Q: The target is a chitin-binding type-1 domain-containing protein from Pleosporineae: MTCLGSTFGDCCSQYGYCGSSSGHCGTGCQSGFGNCDAPPAPGNICNVEGFANKAEYYASSYNLVDATDVSTCAALCLAEVACNSYLFNPGLQNCAYLMQSLSQGEFIAAAGTNQFFWDRACAEATTA

The starting nanobody, numbered sequentially like the target, is: EVQLVESGGGLVQAGGSLRLSCVASGITVEDHSMAWYRQPPGNERDWVATIIGKRPLIADSVKGRFTVSRDNAKNTLYLQMNSLEPEDTATYYCWDVDTKIWGQGTLVTVSS

Predicted complex (target, then binder):
């Protein structure tokens, strides 16, 4: 089975469906069965709830800003060449963008923190 | 204004126990994810434990020896530290995960 040349799109999702959306071509895309976006670097974290092991991660924040969705800090992060991650708290309706990556902060995935985290590459893939 | 005030630190012999307290004002600890971090002398401030609702998360280095809990009536977060080792010597900080406010810290010194 291949999605190359299909009328639905050249990308094969993790579920085996052909398409051309980011849900088909991005994370989980099966390169053996179609074209994929350039894979994110191994270890990239996108939209994962948790917190950082290293307190210095939080000290590397440029700003904490009011936001109704994460796109505010995604855009602010892309505007700062040294920004490597961003986070969103939907309950408090704020977000932050930070110099350290989630690898540098030694990110810990944890459900229920109501804080969701992205490496910079997640924003670059969305705007591309 | 959110304030977190730690207490209960001190000098203890290896193998001993201490309970640290963090009294909160300006938030309701029951409604927040709350954490303990520690900073050994000359080192970074690293995660120790988090409580999310009723679910504790404990760092591997202290698992089985430390527990985190809260007393909602007193609006207080606790860290129970048992079987203390000299490597546990640090200033211990309470942290509100949601507001990102730190307490002032309480020093724990474990002598060999």
């Amino acid at each position: 089975m291949t999605c190359l040349g299909s009328t639905f799109g050249d990308c094969c999702s993790q579920y085996g469906y052909c398409g051309s959306s980011s849900g088909h071509c991005g994370t989980g895309c099966q390169s053996g069965f179609g074209n994929c976006d350039a894979p994110p670097a191994p270890g990239n974290i996108c939209n994962v709830e948790g917190f950082a092991n290293k307190a210095e991660y939080y000290a590397s924040s440029y700003n904490l800003v009011d936001a109704t969705d994460v796109s505010t800090c995604a855009a602010l992060c892309l505007a700062e060449v040294a920004c490597n991650s961003y986070l969103f708290n939907p309950g408090l309706q704020n977000c932050a963008y930070l110099m350290q990556s989630l690898s540098q902060g030694e990110f810990i995935a944890a459900a229920g923190t109501n804080q969701f985290f992205w490496d910079r590459a997640c924003a670059e893939a969305t705007t591309a | 204004e959110v304030q977190l005030v730690e207490s209960g630190g001190g000098l203890v012999q290896a193998g001993g126990s201490l309970r640290l307290s963090c009294v909160a004002s300006g938030i309701t600890v029951e409604d927040h994810s709350m954490a303990w971090y520690r900073q050994p002398p000359g080192n970074e401030r690293d995660w120790v434990a988090t409580i999310i609702g009723k679910r504790p998360l404990i760092a591997d280095s202290v698992k089985g020896r430390f527990t985190v809990s809260r007393d909602n009536a007193k609006n207080t977060l606790y860290l129970q530290m048992n079987s203390l080792e000299p490597e546990d010597t640090a200033t211990y900080y309470c942290w509100d995960v949601d507001t990102k406010i730190w307490g002032q810290g309480t020093l724990v010194t474990v002598s060999s």

A: Every structure and binding outcome here is a computed prediction, not a laboratory measurement.

Q: The binder's R55, in CDR2, hydrogen-bonds to the backbone of target A111. Does R55K weaken or strengthen the grip?

A: It weakens the predicted grip. Lysine makes no lasting contact with the target. It keeps the charge, so arginine's longer reach and hydrogen-bonding guanidinium group are probably what count.

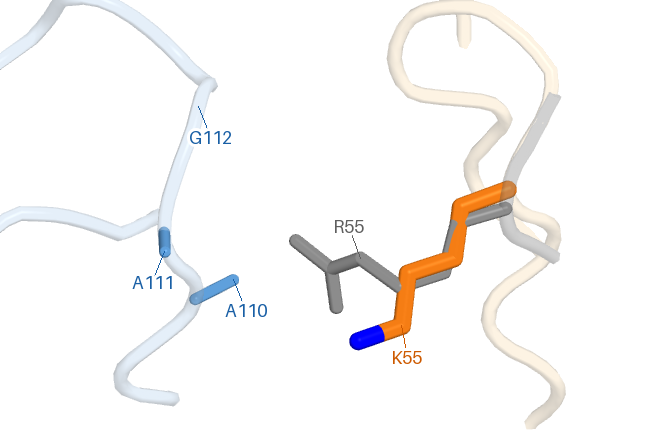
Binder edit R55K near target A110, A111 and G112, with the old side chain gray, the new one orange and target residues blue. In every panel, a dashed line is a polar contact in that particular model; a bond that most other predictions lack is treated as absent in the text.

Q: T99, in CDR3, grazes target L92. Is T99L at least as good as the running best?

A: Yes, it is predicted to surpass it, and becomes the running best. Leucine has no stable target contact, while binder T50 loosens from target F51 and binder I52 from target T113. The contacts do not explain the gain.

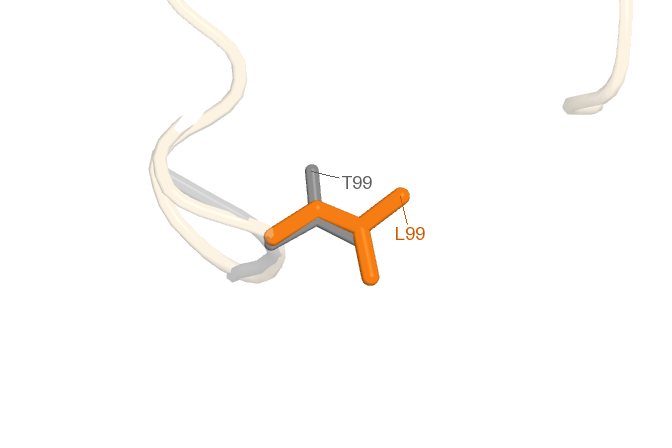
Binder edit T99L, with no target residue close enough to be drawn.

Q: S33, in CDR1, brushes target G112 and T113. Does S33W improve complementarity?

A: No, predicted binding worsens sharply. Tryptophan packs against target T113, but the binder shifts, and its K100 loses hold of target Y58, L87 and Q115. The ring seems too big to fit without displacing its neighbors.

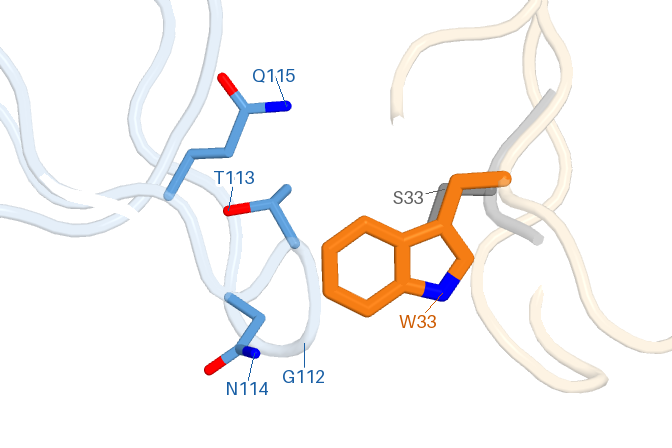
Binder edit S33W beside target G112, T113, N114 and Q115.

Q: Briefly, what does R55W do to binding, replacing the arginine that bonds to target A111?

A: It severely impairs predicted binding, and no reliable pose emerges. A rigid ring presumably cannot imitate arginine's flexible reach to that backbone.

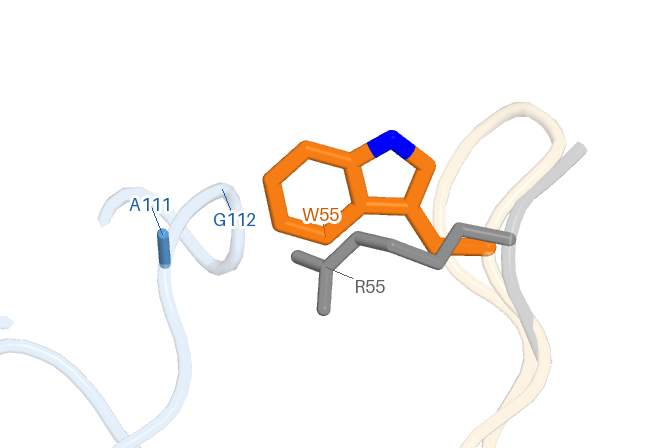
Binder edit R55W overlaid on the earlier pose, near target A111 and G112.

Q: In CDR3, V97's backbone bonds to target Q115, and D98 skims target N89, L92, T113 and Q115. K100 packs against target Y58 and L87 and hydrogen-bonds to Q115. Does V97T/D98F/K100H tighten or loosen the grip?

A: It loosens the modelled grip greatly. T97 keeps the backbone bond, F98 lies against target L92, T113 and N114, and binder I52 regains target T113. H100, however, meets target L64 in place of lysine's partners. That loss may outweigh the gains, though this step cannot separate the edits.

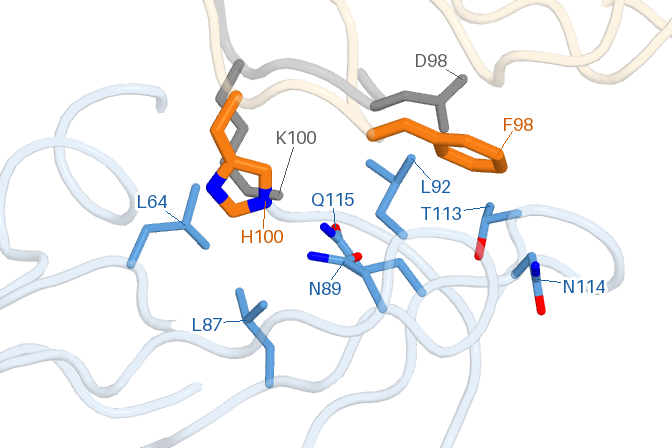
Binder edits K100H and D98F among target L64, L87, N89, L92, T113, N114 and Q115.

Q: L57, in CDR2, rests on target F51, and D98 lightly touches the patch around target L92. Does L57Y/D98G match the running best?

A: No, it is predicted to fall far short, with no dependable pose. Tyrosine may crowd the interface, or glycine may make CDR3 too flexible.

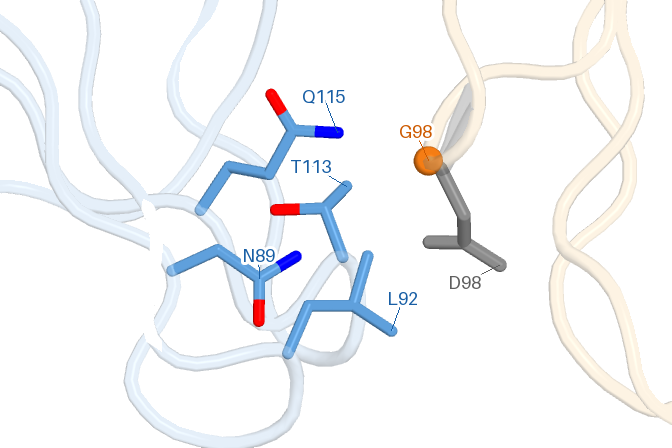
Binder edit D98G overlaid on the earlier pose, near target N89, L92, T113 and Q115.

Q: S33 grazes target G112 and T113, T50 in CDR2 grazes target F51, and W95 in CDR3 packs against target Y58. Does S33Q/T50S/W95V improve the fit?

A: No, computed binding is much worse, and the binder's placement is uncertain. Valine would give up aromatic packing, and glutamine adds bulk at position 33, but neither is tested alone.

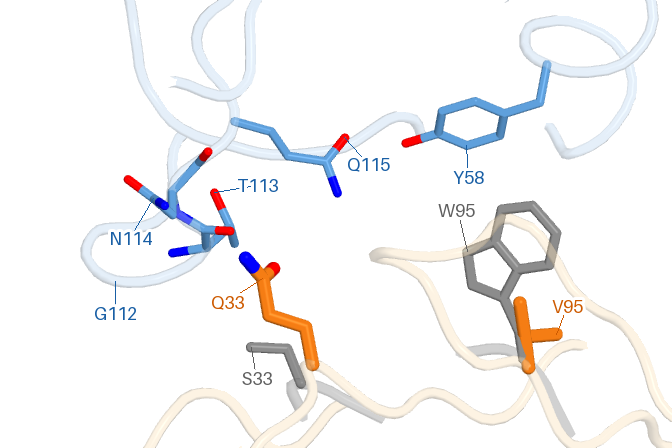
Binder edits W95V and S33Q overlaid on the earlier pose, near target Y58 and G112 through Q115.

Q: What does S33R, replacing the serine beside target G112 and T113, do to binding?

A: It badly impairs predicted binding, leaving no trustworthy pose. Arginine and tryptophan differ chemically but are both large, which suggests that space here is limited.

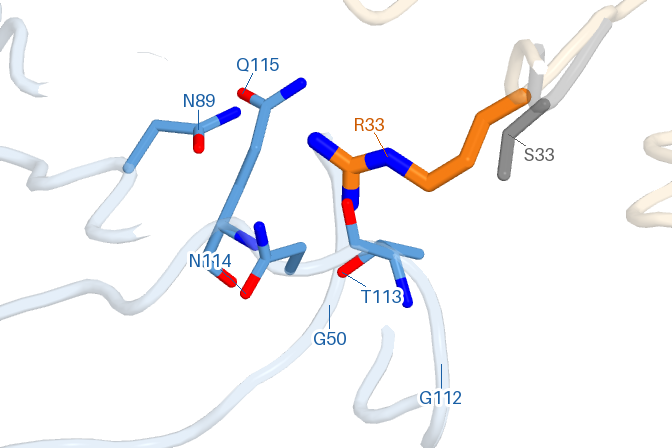
Binder edit S33R overlaid on the earlier pose, near target G50, N89 and G112 through Q115.

Q: T50 only just reaches target F51. Does T50H weaken or strengthen the grip?

A: Neither: the predicted grip is essentially unchanged, so the running best keeps threonine. Histidine does pack against F51, but the cost of burying its polar ring may cancel the benefit.

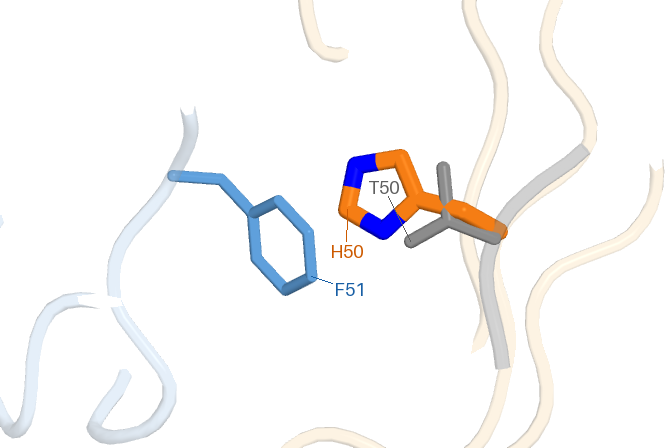
Binder edit T50H beside target F51.

Q: S33 borders target G112 and T113, R55 bonds to target A111, and V97 bonds to target Q115. Is S33M/R55Y/V97H as good as the running best?

A: No, it is predicted to be far poorer, without a credible pose. Enlarging S33 and replacing R55 are each harmful in earlier steps, so both are suspects. The effect of V97H is unknown.

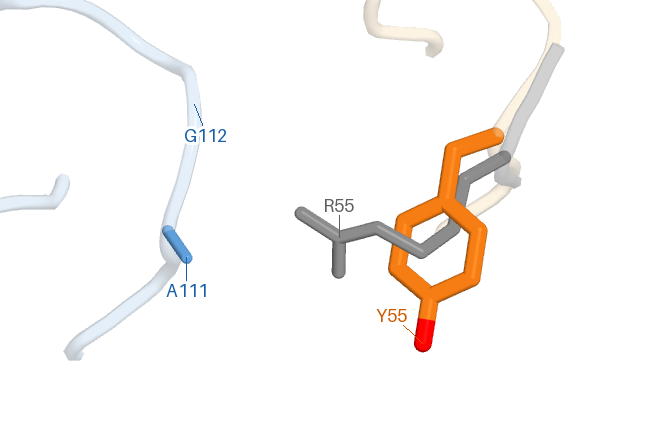
Binder edit R55Y overlaid on the earlier pose, near target A111 and G112.

Q: T50 grazes target F51, L57 packs against it, and D98 skims the target's L92 patch. Does T50G/L57T/D98G improve complementarity?

A: No, modelled binding worsens greatly. G50 and T57 make no sustained contact, and G98 only brushes target N89, L92 and Q115. Binder R55 also loses its bond to target A111, and binder K100 its packing on target Y58. Shrinking both side chains at F51 and adding glycines may leave the interface underpacked and mobile.

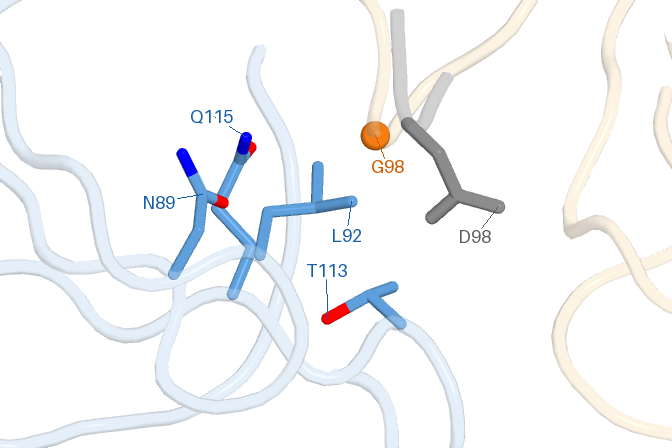
Binder edit D98G near target N89, L92, T113 and Q115.

Q: I52, in CDR2, sits against target G112. How does I52D affect binding?

A: It strongly impairs predicted binding, and no convincing pose is found. Glycine offers mostly backbone to pack against, so an aspartate here would probably shed water without finding a charged partner.

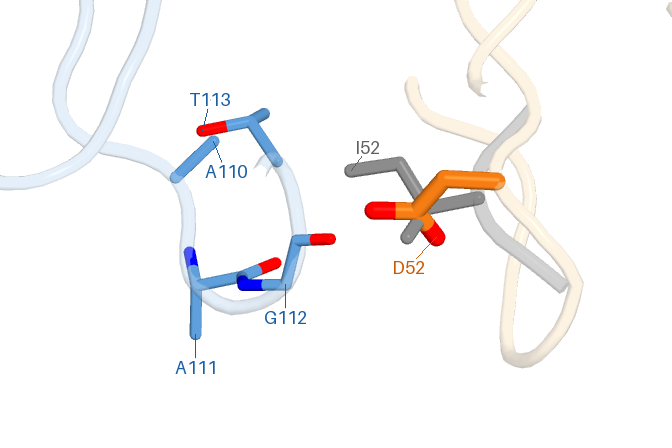
Binder edit I52D overlaid on the earlier pose, near target A110 through T113.

Q: T50 brushes target F51, I52 packs against target G112, and R55 bonds to target A111. Does T50V/I52H/R55V tighten or loosen the grip?

A: The computed grip is far looser, with the pose unresolved. Both residues holding the target's A111–G112 loop are replaced, which is a likely cause. That says little about T50V itself.

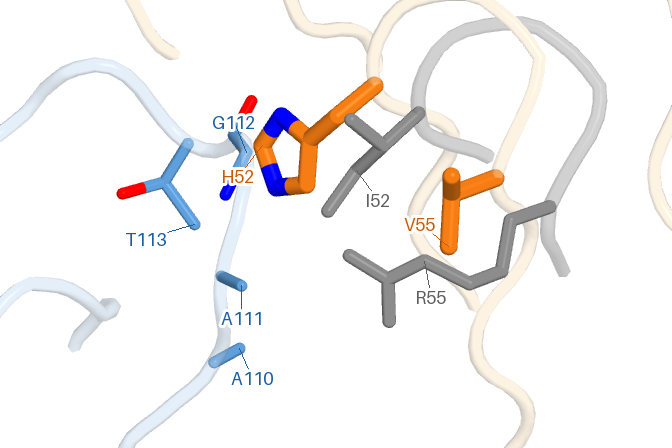
Binder edits I52H and R55V near target A110 through T113.

Q: I52 lies against target G112, and W95 against target Y58. Does I52A/W95H measure up to the running best?

A: No, it falls well below it in the predictions and has no reliable pose. Both edits remove nonpolar surface, plausibly undermining separate parts of the interface, though their shares are unknown.

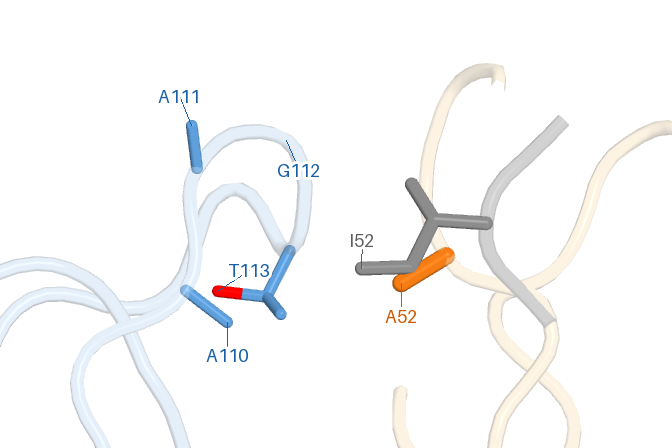
Binder edit I52A overlaid on the earlier pose, near target A110 through T113.

Q: T50 grazes target F51, and D98 skims target N89, L92, T113 and Q115. Does T50I/D98A improve the fit?

A: Yes, predicted binding improves, and both edits join the running best. I50 packs against target F51 as binder L57 lets go of it, and binder I52 regains target T113. A98 just brushes target N89 and L92. Isoleucine may suit the aromatic ring, and alanine removes a charge near a leucine, but neither can take sole credit.

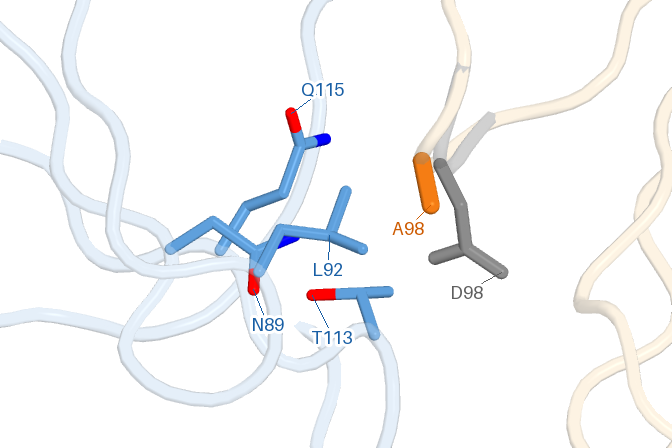
Binder edit D98A near target N89, L92, T113 and Q115.

Q: L57 now grazes target A110, and A98 grazes target N89 and L92. K100 packs against target Y58 and L87 and bonds to target Q115. What does L57D/A98L/K100M do to binding?

A: It improves predicted binding, and all three edits are kept. D57 has no persistent target contact, while L98 packs against target Q115. M100 keeps the packing on Y58 and L87 without lysine's hydrogen bond. Binder E44 stops packing against target K54 but retains its salt bridge. An uncharged chain may suit the Y58–L87 patch better, though the edits are not tested separately.

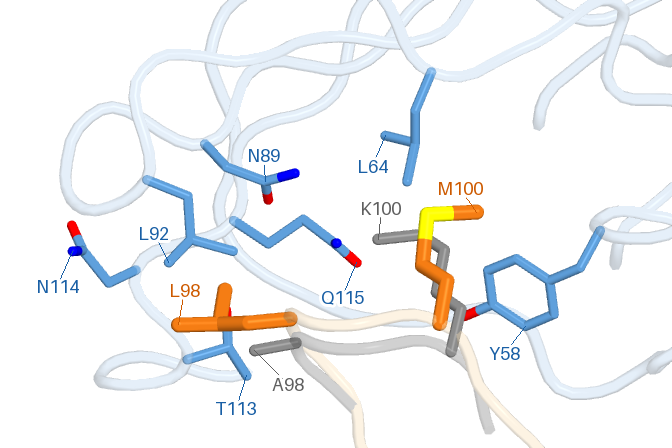
Binder edits K100M and A98L among target Y58, L64, N89, L92, T113, N114 and Q115.

Q: Which design is best overall?

A: The one carrying T50I/L57D/D98L/T99L/K100M, predicted to bind far better than the start, with a confidently modelled interface: EVQLVESGGGLVQAGGSLRLSCVASGITVEDHSMAWYRQPPGNERDWVAIIIGKRPDIADSVKGRFTVSRDNAKNTLYLQMNSLEPEDTATYYCWDVLLMIWGQGTLVTVSS

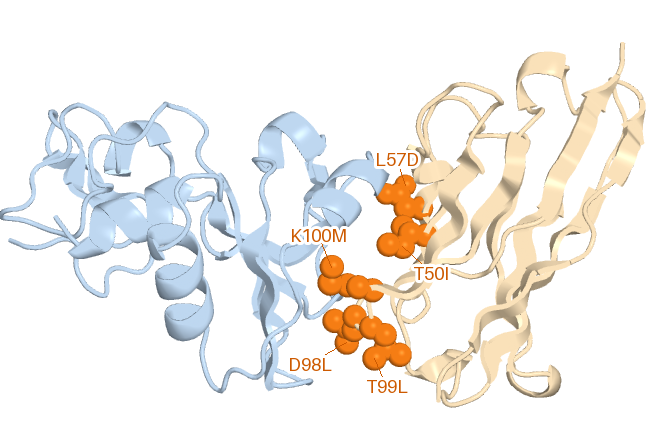
The whole final complex, with the target pale blue, the binder pale orange and side chains that differ from the start as orange spheres.

Q: What does this target want from a binder?

A: The predictions favor a framework that holds the target's F51–A55 stretch. Binder E44 and D46 form salt bridges with target K54. Binder Y37, R45 and W47 hydrogen-bond to the backbone of target A52, A55 and N53, respectively, while W47 covers target F51 and I108, and W102 meets target A55. These positions are never varied, so their importance is inferred from contacts alone.

In the binder's loops, the predictions favor nonpolar side chains: I50 on target F51, I52 on G112 and T113, W95 on Y58, L98 on Q115, and M100 on Y58 and L87. They also favor arginine at binder position 55 to reach the backbone of target A111, and retain binder V97's backbone bond to target Q115. Binder L99 helps for reasons the contacts do not reveal, and position 57 can do without a contact once I50 covers F51.

The predictions argue against enlarging binder S33, replacing R55 or putting aspartate at position 52. Replacing W95 and putting glycine at position 98 also look risky, though both appear only alongside other edits. A new contact is not enough in itself, especially if it displaces those already holding the complex together.